Researcher: The target is an Acinetobacter Suppressor of fused-like domain-containing protein: MKYTPEIQQICSVIVNTVISNDIFNDDCNLYYFEKENGTKRHQAVSTLRDDVNLHVIFSIPTNTRYIYITVSDGDANLIRQLFATLEDIEGHEQIGIGCVQLFDDTRLIENDVRGIILLPIITSDILNFLPTQLEINEVNYNFILVVFLSTKEYQQWETKGYDALIDYFIENEKDLVAFDLS

The starting minibinder is: SNIRLVKSLYVENDDDDENGENNFTIILTKEGEDYVARVVKGGRLHTFTLIGQDEDFALQFVDILVDAFKQ

Backbone model:
């Protein structure tokens, strides 16, 4: 069975999010794929109405209770692949707010994208209208923001921790939608 | 590419819209390997492209669209 009630209801939330908020374009792509290990992945991609170069990417979880989301001017297909990598590590301990994951992908070198940090959805000026929690069949899901880290930003986190990284973002006025961090 | 009509429906929504602007049409087609659901409501066209999905999912997705656009 490809379609669980949980997947249907998350798809409904994504559809309602896109159609109810004027910041989104009227078009949306919904992806399904099955990995070699049999794991099923669902992702959605829309754009901002006023800037079709800003992609909104949603990932539907299989092992965690987080719906990964980001707004980015990067290549949507590349970001979808990075989200699938995050989904592969689902079920490992410490997935949640403040989690940092590194990428080892040569396509990211030009933009100095070293990895990601997971942040509360309220961090995004664009997405902060989204609810913190969503209950589906008595299970709570959370929207969680994926923020791309430069090498310098990763080093701030690695040496000084989460709070210092957040202060660093504020002091440097980090542009959360920019994929080029070089 | 070959376009095949899979489903077409018109949904009447009698809430507060006496001019029929809350009514909507959903057209589901198969376009190549993808399914495309188009919803026309209130002069706006919403296009949902389903990549990697089969026809059974696409038909269930139309049901999701009916519920979403009735609001």
């Amino acid at each position: 069975m490809k379609y669980t009630p949980e997947i249907q209801q998350i798809c409904s939330v994504i559809v309602n999010t896109v159609i109810s908020n004027d910041i989104f374009n009227d078009d949306c792509n919904l992806y399904y794929f099955e990995k070699e290990n049999g794991t099923k992945r669902h992702q959605a991609v829309s754009t901002l109405r006023d800037d079709v170069n800003l992609h909104v990417i949603f990932s539907i979880p299989t092992n965690t209770r987080y719906i990964y989301i980001t707004v980015s001017d990067g290549d949507a297909n590349l970001i979808r692949q990075l989200f699938a990598t995050l989904e592969d590590i689902e079920g490992h301990e410490q997935i949640g707010i403040g989690c940092v994951q590194l990428f080892d992908d040569t396509r990211l070198i030009e933009n100095d994208v070293r990895g990601i940090i997971l942040l509360p959805i309220i961090t995004s000026d664009i997405l902060n209208f989204l609810p913190t929690q969503l209950e589906i069949n008595e299970v709570n899901y959370n929207f969680i923001l994926v923020v791309f880290l430069s090498t310098k930003e990763y080093q701030q986190w690695e040496t000084k921790g989460y709070d210092a990284l957040i202060d660093y973002f504020i002091e440097n006025e980090k542009d959360l939608v920019a994929f080029d961090l070089s | 590419s070959n376009i095949r009509l899979v489903k077409s429906l018109y949904v009447e929504n009698d809430d507060d819209d006496e001019n029929g602007e809350n009514n909507f049409t959903i057209i589901l087609t198969k376009e190549g390997e993808d399914y495309v659901a188009r919803v026309v409501k209130g002069g706006r066209l919403h296009t949902f492209t389903l990549i990697g999905q089969d026809e059974d999912f696409a038909l269930q997705f139309v049901d999701i669209l009916v519920d979403a656009f009735k609001q």

Where do they meet?

Modeller: The binder's fourth strand pairs with the target's backbone from D26 to Y32, while its helix lies against target Y3 and the helical face from Q8 to I19. All structures and outcomes here are computed predictions, not measurements.

Researcher: Binder F48, on the strand, touches target V15, C28 and L30; helix residue F61 touches V15 and L30. Should F48L with F61Y go into affinity maturation?

Modeller: No; predicted binding falls sharply, and no reliable complex emerges. Shrinking one side chain and adding a hydroxyl to the other may spoil their shared hydrophobic patch.

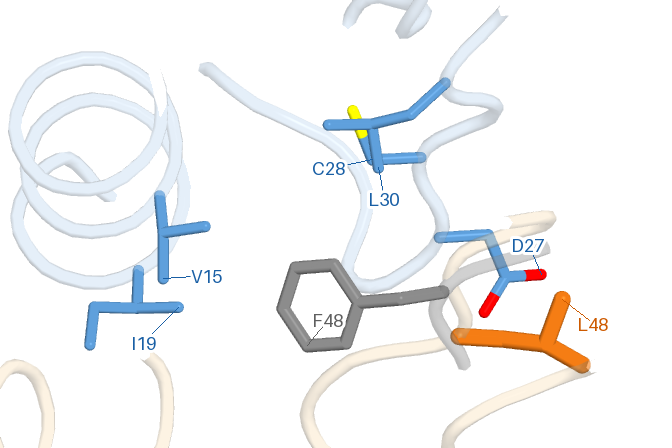
F48L overlaid on the parent's pose near target V15, C28 and L30, with the old side chain gray, the new orange and target residues blue. Each close-up shows one of several predicted models, with close polar atoms joined by dashes; the text follows the consensus of the predictions, so the two can differ.

Researcher: Binder L50 rests on target L30, and helix residue I64 on Q8, C11 and S12. Is the L50I, I64E variant stronger or weaker than the parent sequence?

Modeller: Much weaker in the prediction, with its placement uncertain. Burying glutamate could be costly, though altered branching at 50 may contribute.

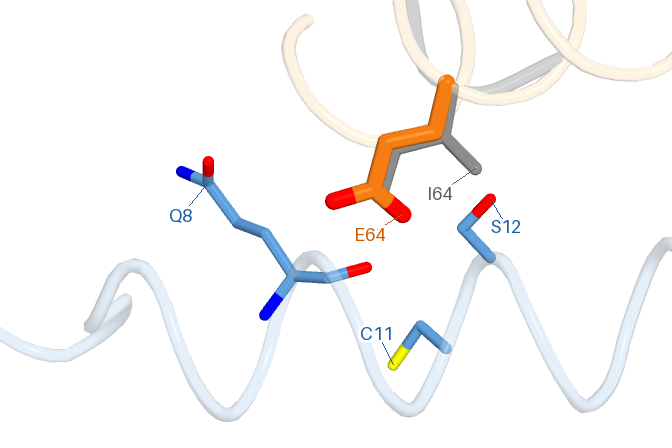
I64E overlaid on the parent's pose near target Q8, C11 and S12.

Researcher: Binder H46 touches target D26, and T47 makes backbone hydrogen bonds with D26 and C28. Is H46L with T47G beneficial, detrimental or neutral?

Modeller: Strongly detrimental, as modelled, leaving no dependable pose. Glycine may loosen the pairing strand, or leucine may sit poorly beside the aspartate.

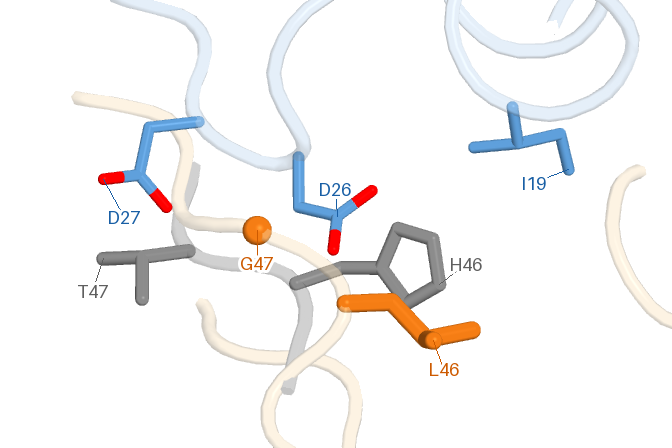
H46L and T47G overlaid on the parent's pose near target I19, D26 and D27.

Researcher: Binder loop residue G52 grazes target Y32, while Q60 touches Y3 and hydrogen-bonds to Q8. What happens with G52A and Q60K?

Modeller: Predicted binding drops steeply. A52 still grazes Y32, and K60 keeps Y3 but loses the Q8 bond. That loss may matter, or the loop may need glycine's flexibility.

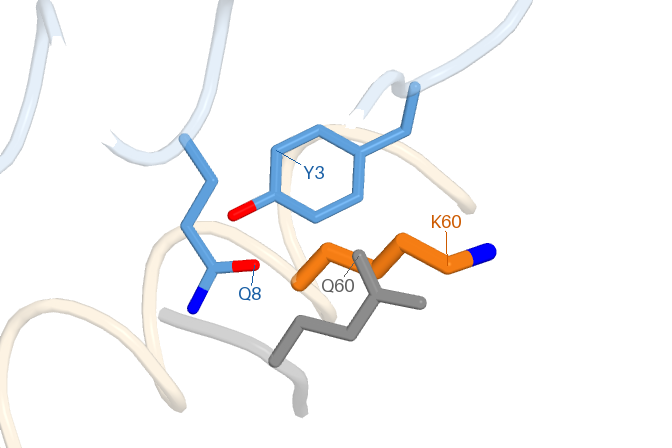
Q60K near target Y3 and Q8.

Researcher: On the binder helix, D56 has no lasting target contact and F57 touches Y3. Would D56E with F57M tighten or loosen the grip?

Modeller: Tighten it, by prediction, so this becomes the parent sequence. M57 reaches target K2, Y3 and Y32, while E56 stays unengaged. Binder Q53, F61 and I64 also gain Y3, although Q53 leaves Y32 and L65 leaves V15. Flexible methionine plausibly lets the helix settle around Y3, but its effect isn't separated from that of D56E.

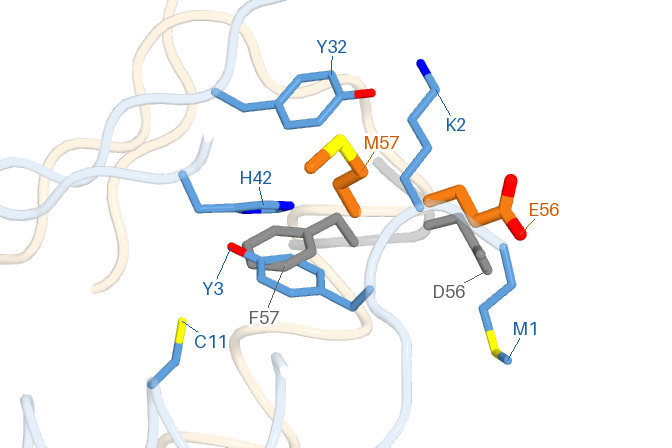
F57M and D56E near target K2, Y3 and Y32.

Researcher: Binder I51 touches target N29 and Y31, and its backbone bonds with L30 and Y32. Should I51V go into maturation?

Modeller: Optional; predicted binding seems unaffected, and the parent sequence stays. Valine loses N29 but keeps Y31 and those backbone bonds, which probably matter more.

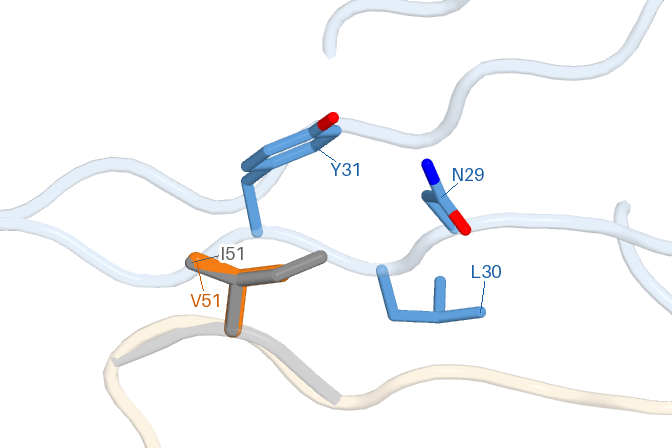
I51V near target N29, L30 and Y31.

Researcher: Binder E56 lacks a steady partner, and F69, late in the helix, touches target I19. Is the E56Y, F69W variant stronger or weaker?

Modeller: Neither; it is expected to bind equivalently and isn't kept. Y56 only brushes target M1, and W69 still meets I19, so the added bulk apparently finds little to grip.

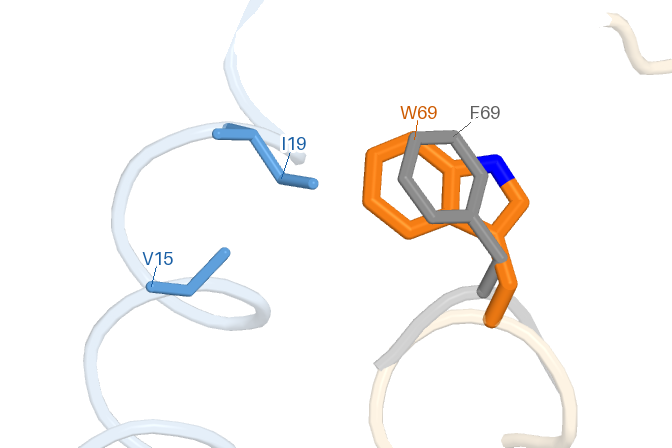
F69W near target V15 and I19.

Researcher: Binder I64 now touches target Y3, Q8, C11 and S12. Which label fits I64A?

Modeller: Neutral, as computed, so isoleucine stays. Alanine loses Y3 and C11 but keeps Q8 and S12, with a backbone hydrogen bond to S12. A large side chain seems unnecessary here.

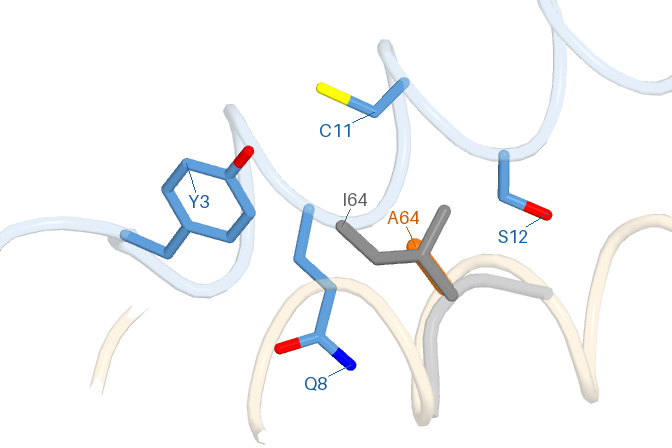
I64A near target Y3, Q8, C11 and S12.

Researcher: I'm planning L50K with I64L, replacing the binder residue on target L30 and that same isoleucine. What happens?

Modeller: Predicted binding decreases greatly, and the docking becomes unreliable. Lysine against hydrophobic L30 is the likelier culprit, though leucine at 64 isn't tested alone.

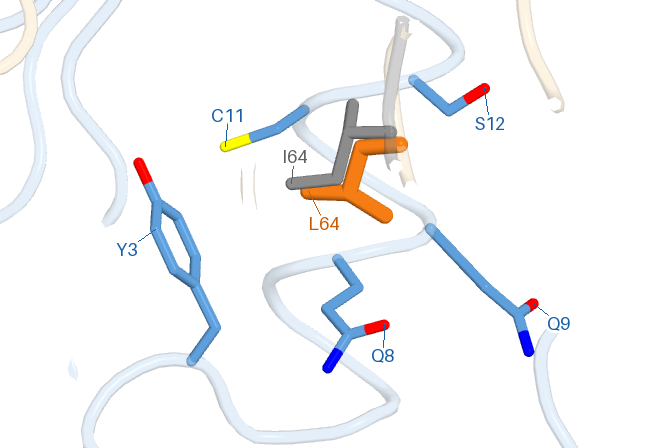
I64L overlaid on the parent's pose near target Y3, Q8, C11 and S12.

Researcher: In the current parent sequence, H46 leans on target I19. Would H46D tighten or loosen the grip?

Modeller: Loosen it severely, in a prediction with no trustworthy pose. Aspartate probably covers I19 poorly and repels nearby target D26.

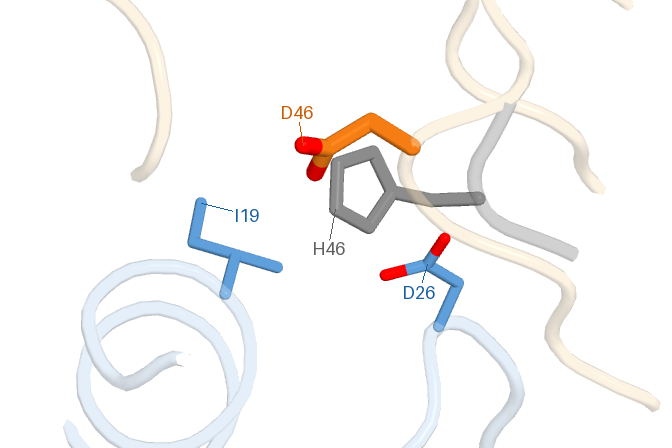
H46D overlaid on the parent's pose near target I19 and D26.

Researcher: Binder M57 touches target K2, Y3 and Y32. Should M57Y go into maturation?

Modeller: No; it is predicted to undermine binding. Tyrosine keeps those contacts and adds M1, but binder Q53 shifts from Y3 to Y32, and binder D54 loses a salt bridge with K2. A rigid ring may displace its neighbours, as the original phenylalanine perhaps does.

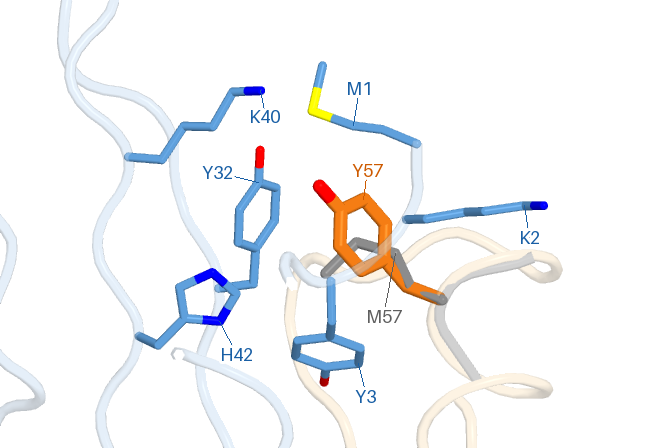
M57Y near target M1, K2, Y3 and Y32.

Researcher: Binder Q60 touches target Y3, as does I64, alongside Q8, C11 and S12. Is the Q60Y, I64D variant stronger or weaker?

Modeller: Far weaker, as modelled. Both new residues contact only Q8, and binder F61 also loses Y3. Aspartate may resist burial, or tyrosine may crowd this corner.

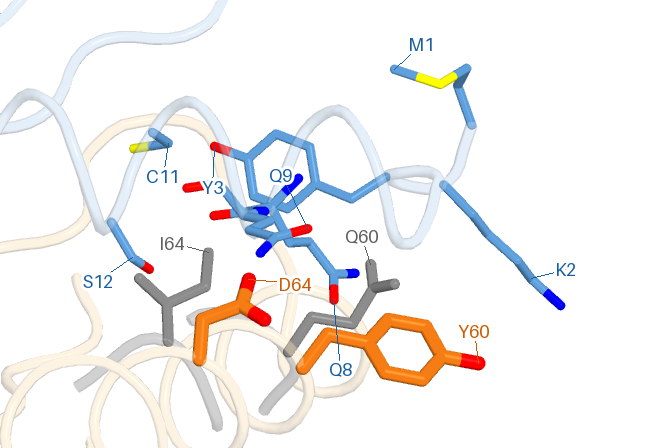
Q60Y and I64D near target Y3, Q8, C11 and S12.

Researcher: The binder's terminal Q71 skims target S12 and N16. Is Q71T beneficial, detrimental or neutral?

Modeller: Neutral by prediction, and not carried forward. Threonine hydrogen-bonds to N16, and binder D67 to S12, but such peripheral bonds may do little better than bonds to water.

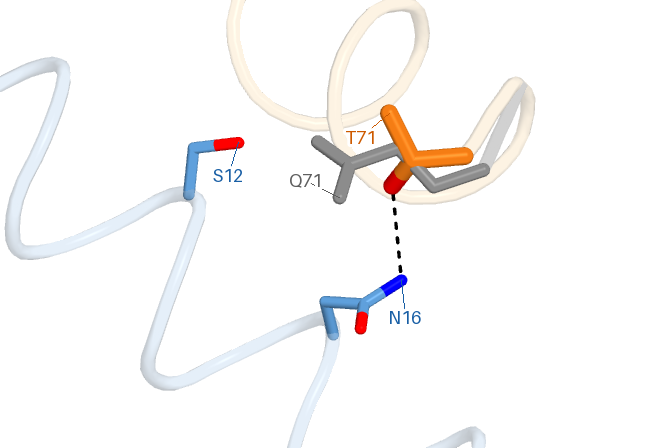
Q71T near target S12 and N16.

Researcher: Binder loop residue Q53 touches and hydrogen-bonds to target Y3. What happens with Q53F?

Modeller: Predicted binding increases, making this the parent sequence. F53 nestles among target Y3, L30, Y32 and H42, while binder F61 trades Y3 for C11. Filling that largely aromatic pocket probably outweighs the lost hydrogen bond.

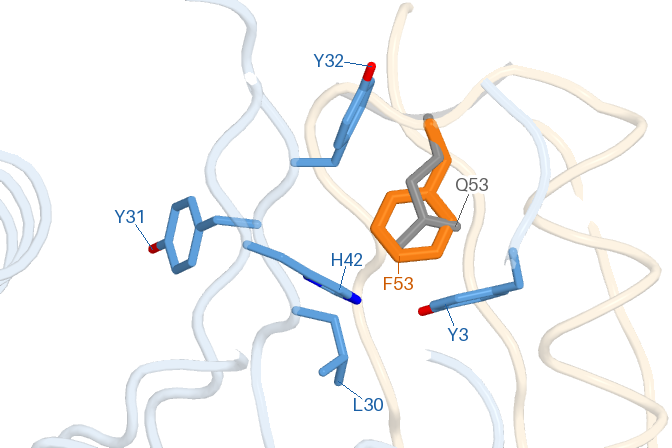
Q53F near target Y3, L30, Y32 and H42.

Researcher: Binder M57 now touches target Y3, Y32 and H42. Would M57R tighten or loosen the grip?

Modeller: The prediction is much looser. Arginine hydrogen-bonds to Y32 and the M1 backbone but loses H42, and binder F61 comes away from C11 and V15. The long, charged side chain seems to disturb the hydrophobic packing.

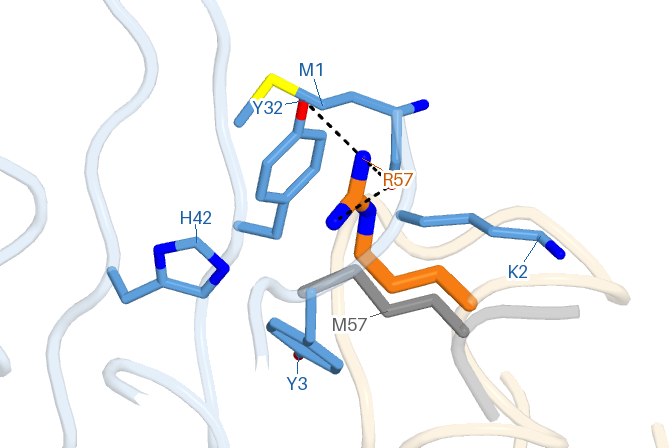
M57R near target M1, Y3, Y32 and H42.

Researcher: Binder loop residue D14 has no persistent target contact, and F69 touches I19. Should D14P with F69Y go into maturation?

Modeller: Optional; computed binding is about the same, and neither is kept. P14 stays unengaged and Y69 still rests on I19, suggesting that various aromatic rings serve there.

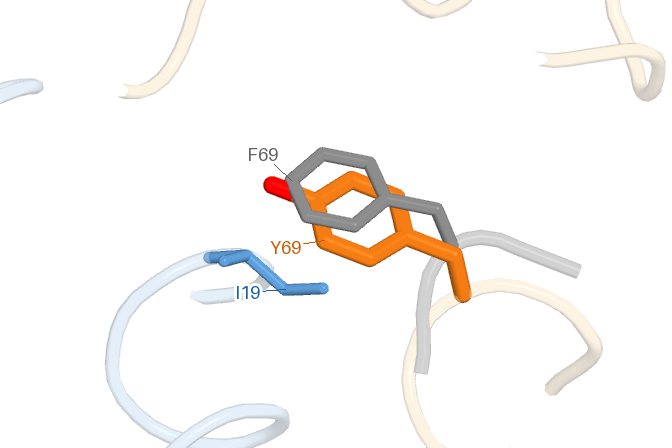
F69Y near target I19.

Researcher: Which design is best overall?

Modeller: The one carrying Q53F, D56E and F57M, with a confidently modelled interface and far better predicted binding than the start: SNIRLVKSLYVENDDDDENGENNFTIILTKEGEDYVARVVKGGRLHTFTLIGFDEEMALQFVDILVDAFKQ

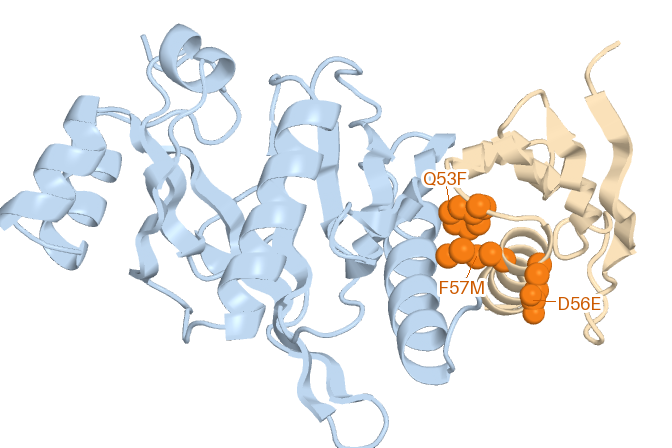
The final complex, with the target pale blue, the binder pale orange and changed side chains as orange spheres.

Researcher: What does this target want from a binder?

Modeller: The predictions favor a strand pairing with target D26 to Y32 through binder positions 47, 49 and 51, with hydrophobic F48, L50 and F61 covering target V15 and L30. They favor phenylalanine at binder 53 and flexible methionine at 57, against target Y3, Y32 and H42. Histidine at 46 and glutamine at 60 are the safest choices seen, while 51 accepts valine, 64 alanine and 69 other aromatics.

They disfavor aspartate at 46 and tyrosine or arginine at 57. Glycine at 47 and charge at 50 or 64 also look risky, though that evidence comes only from paired changes.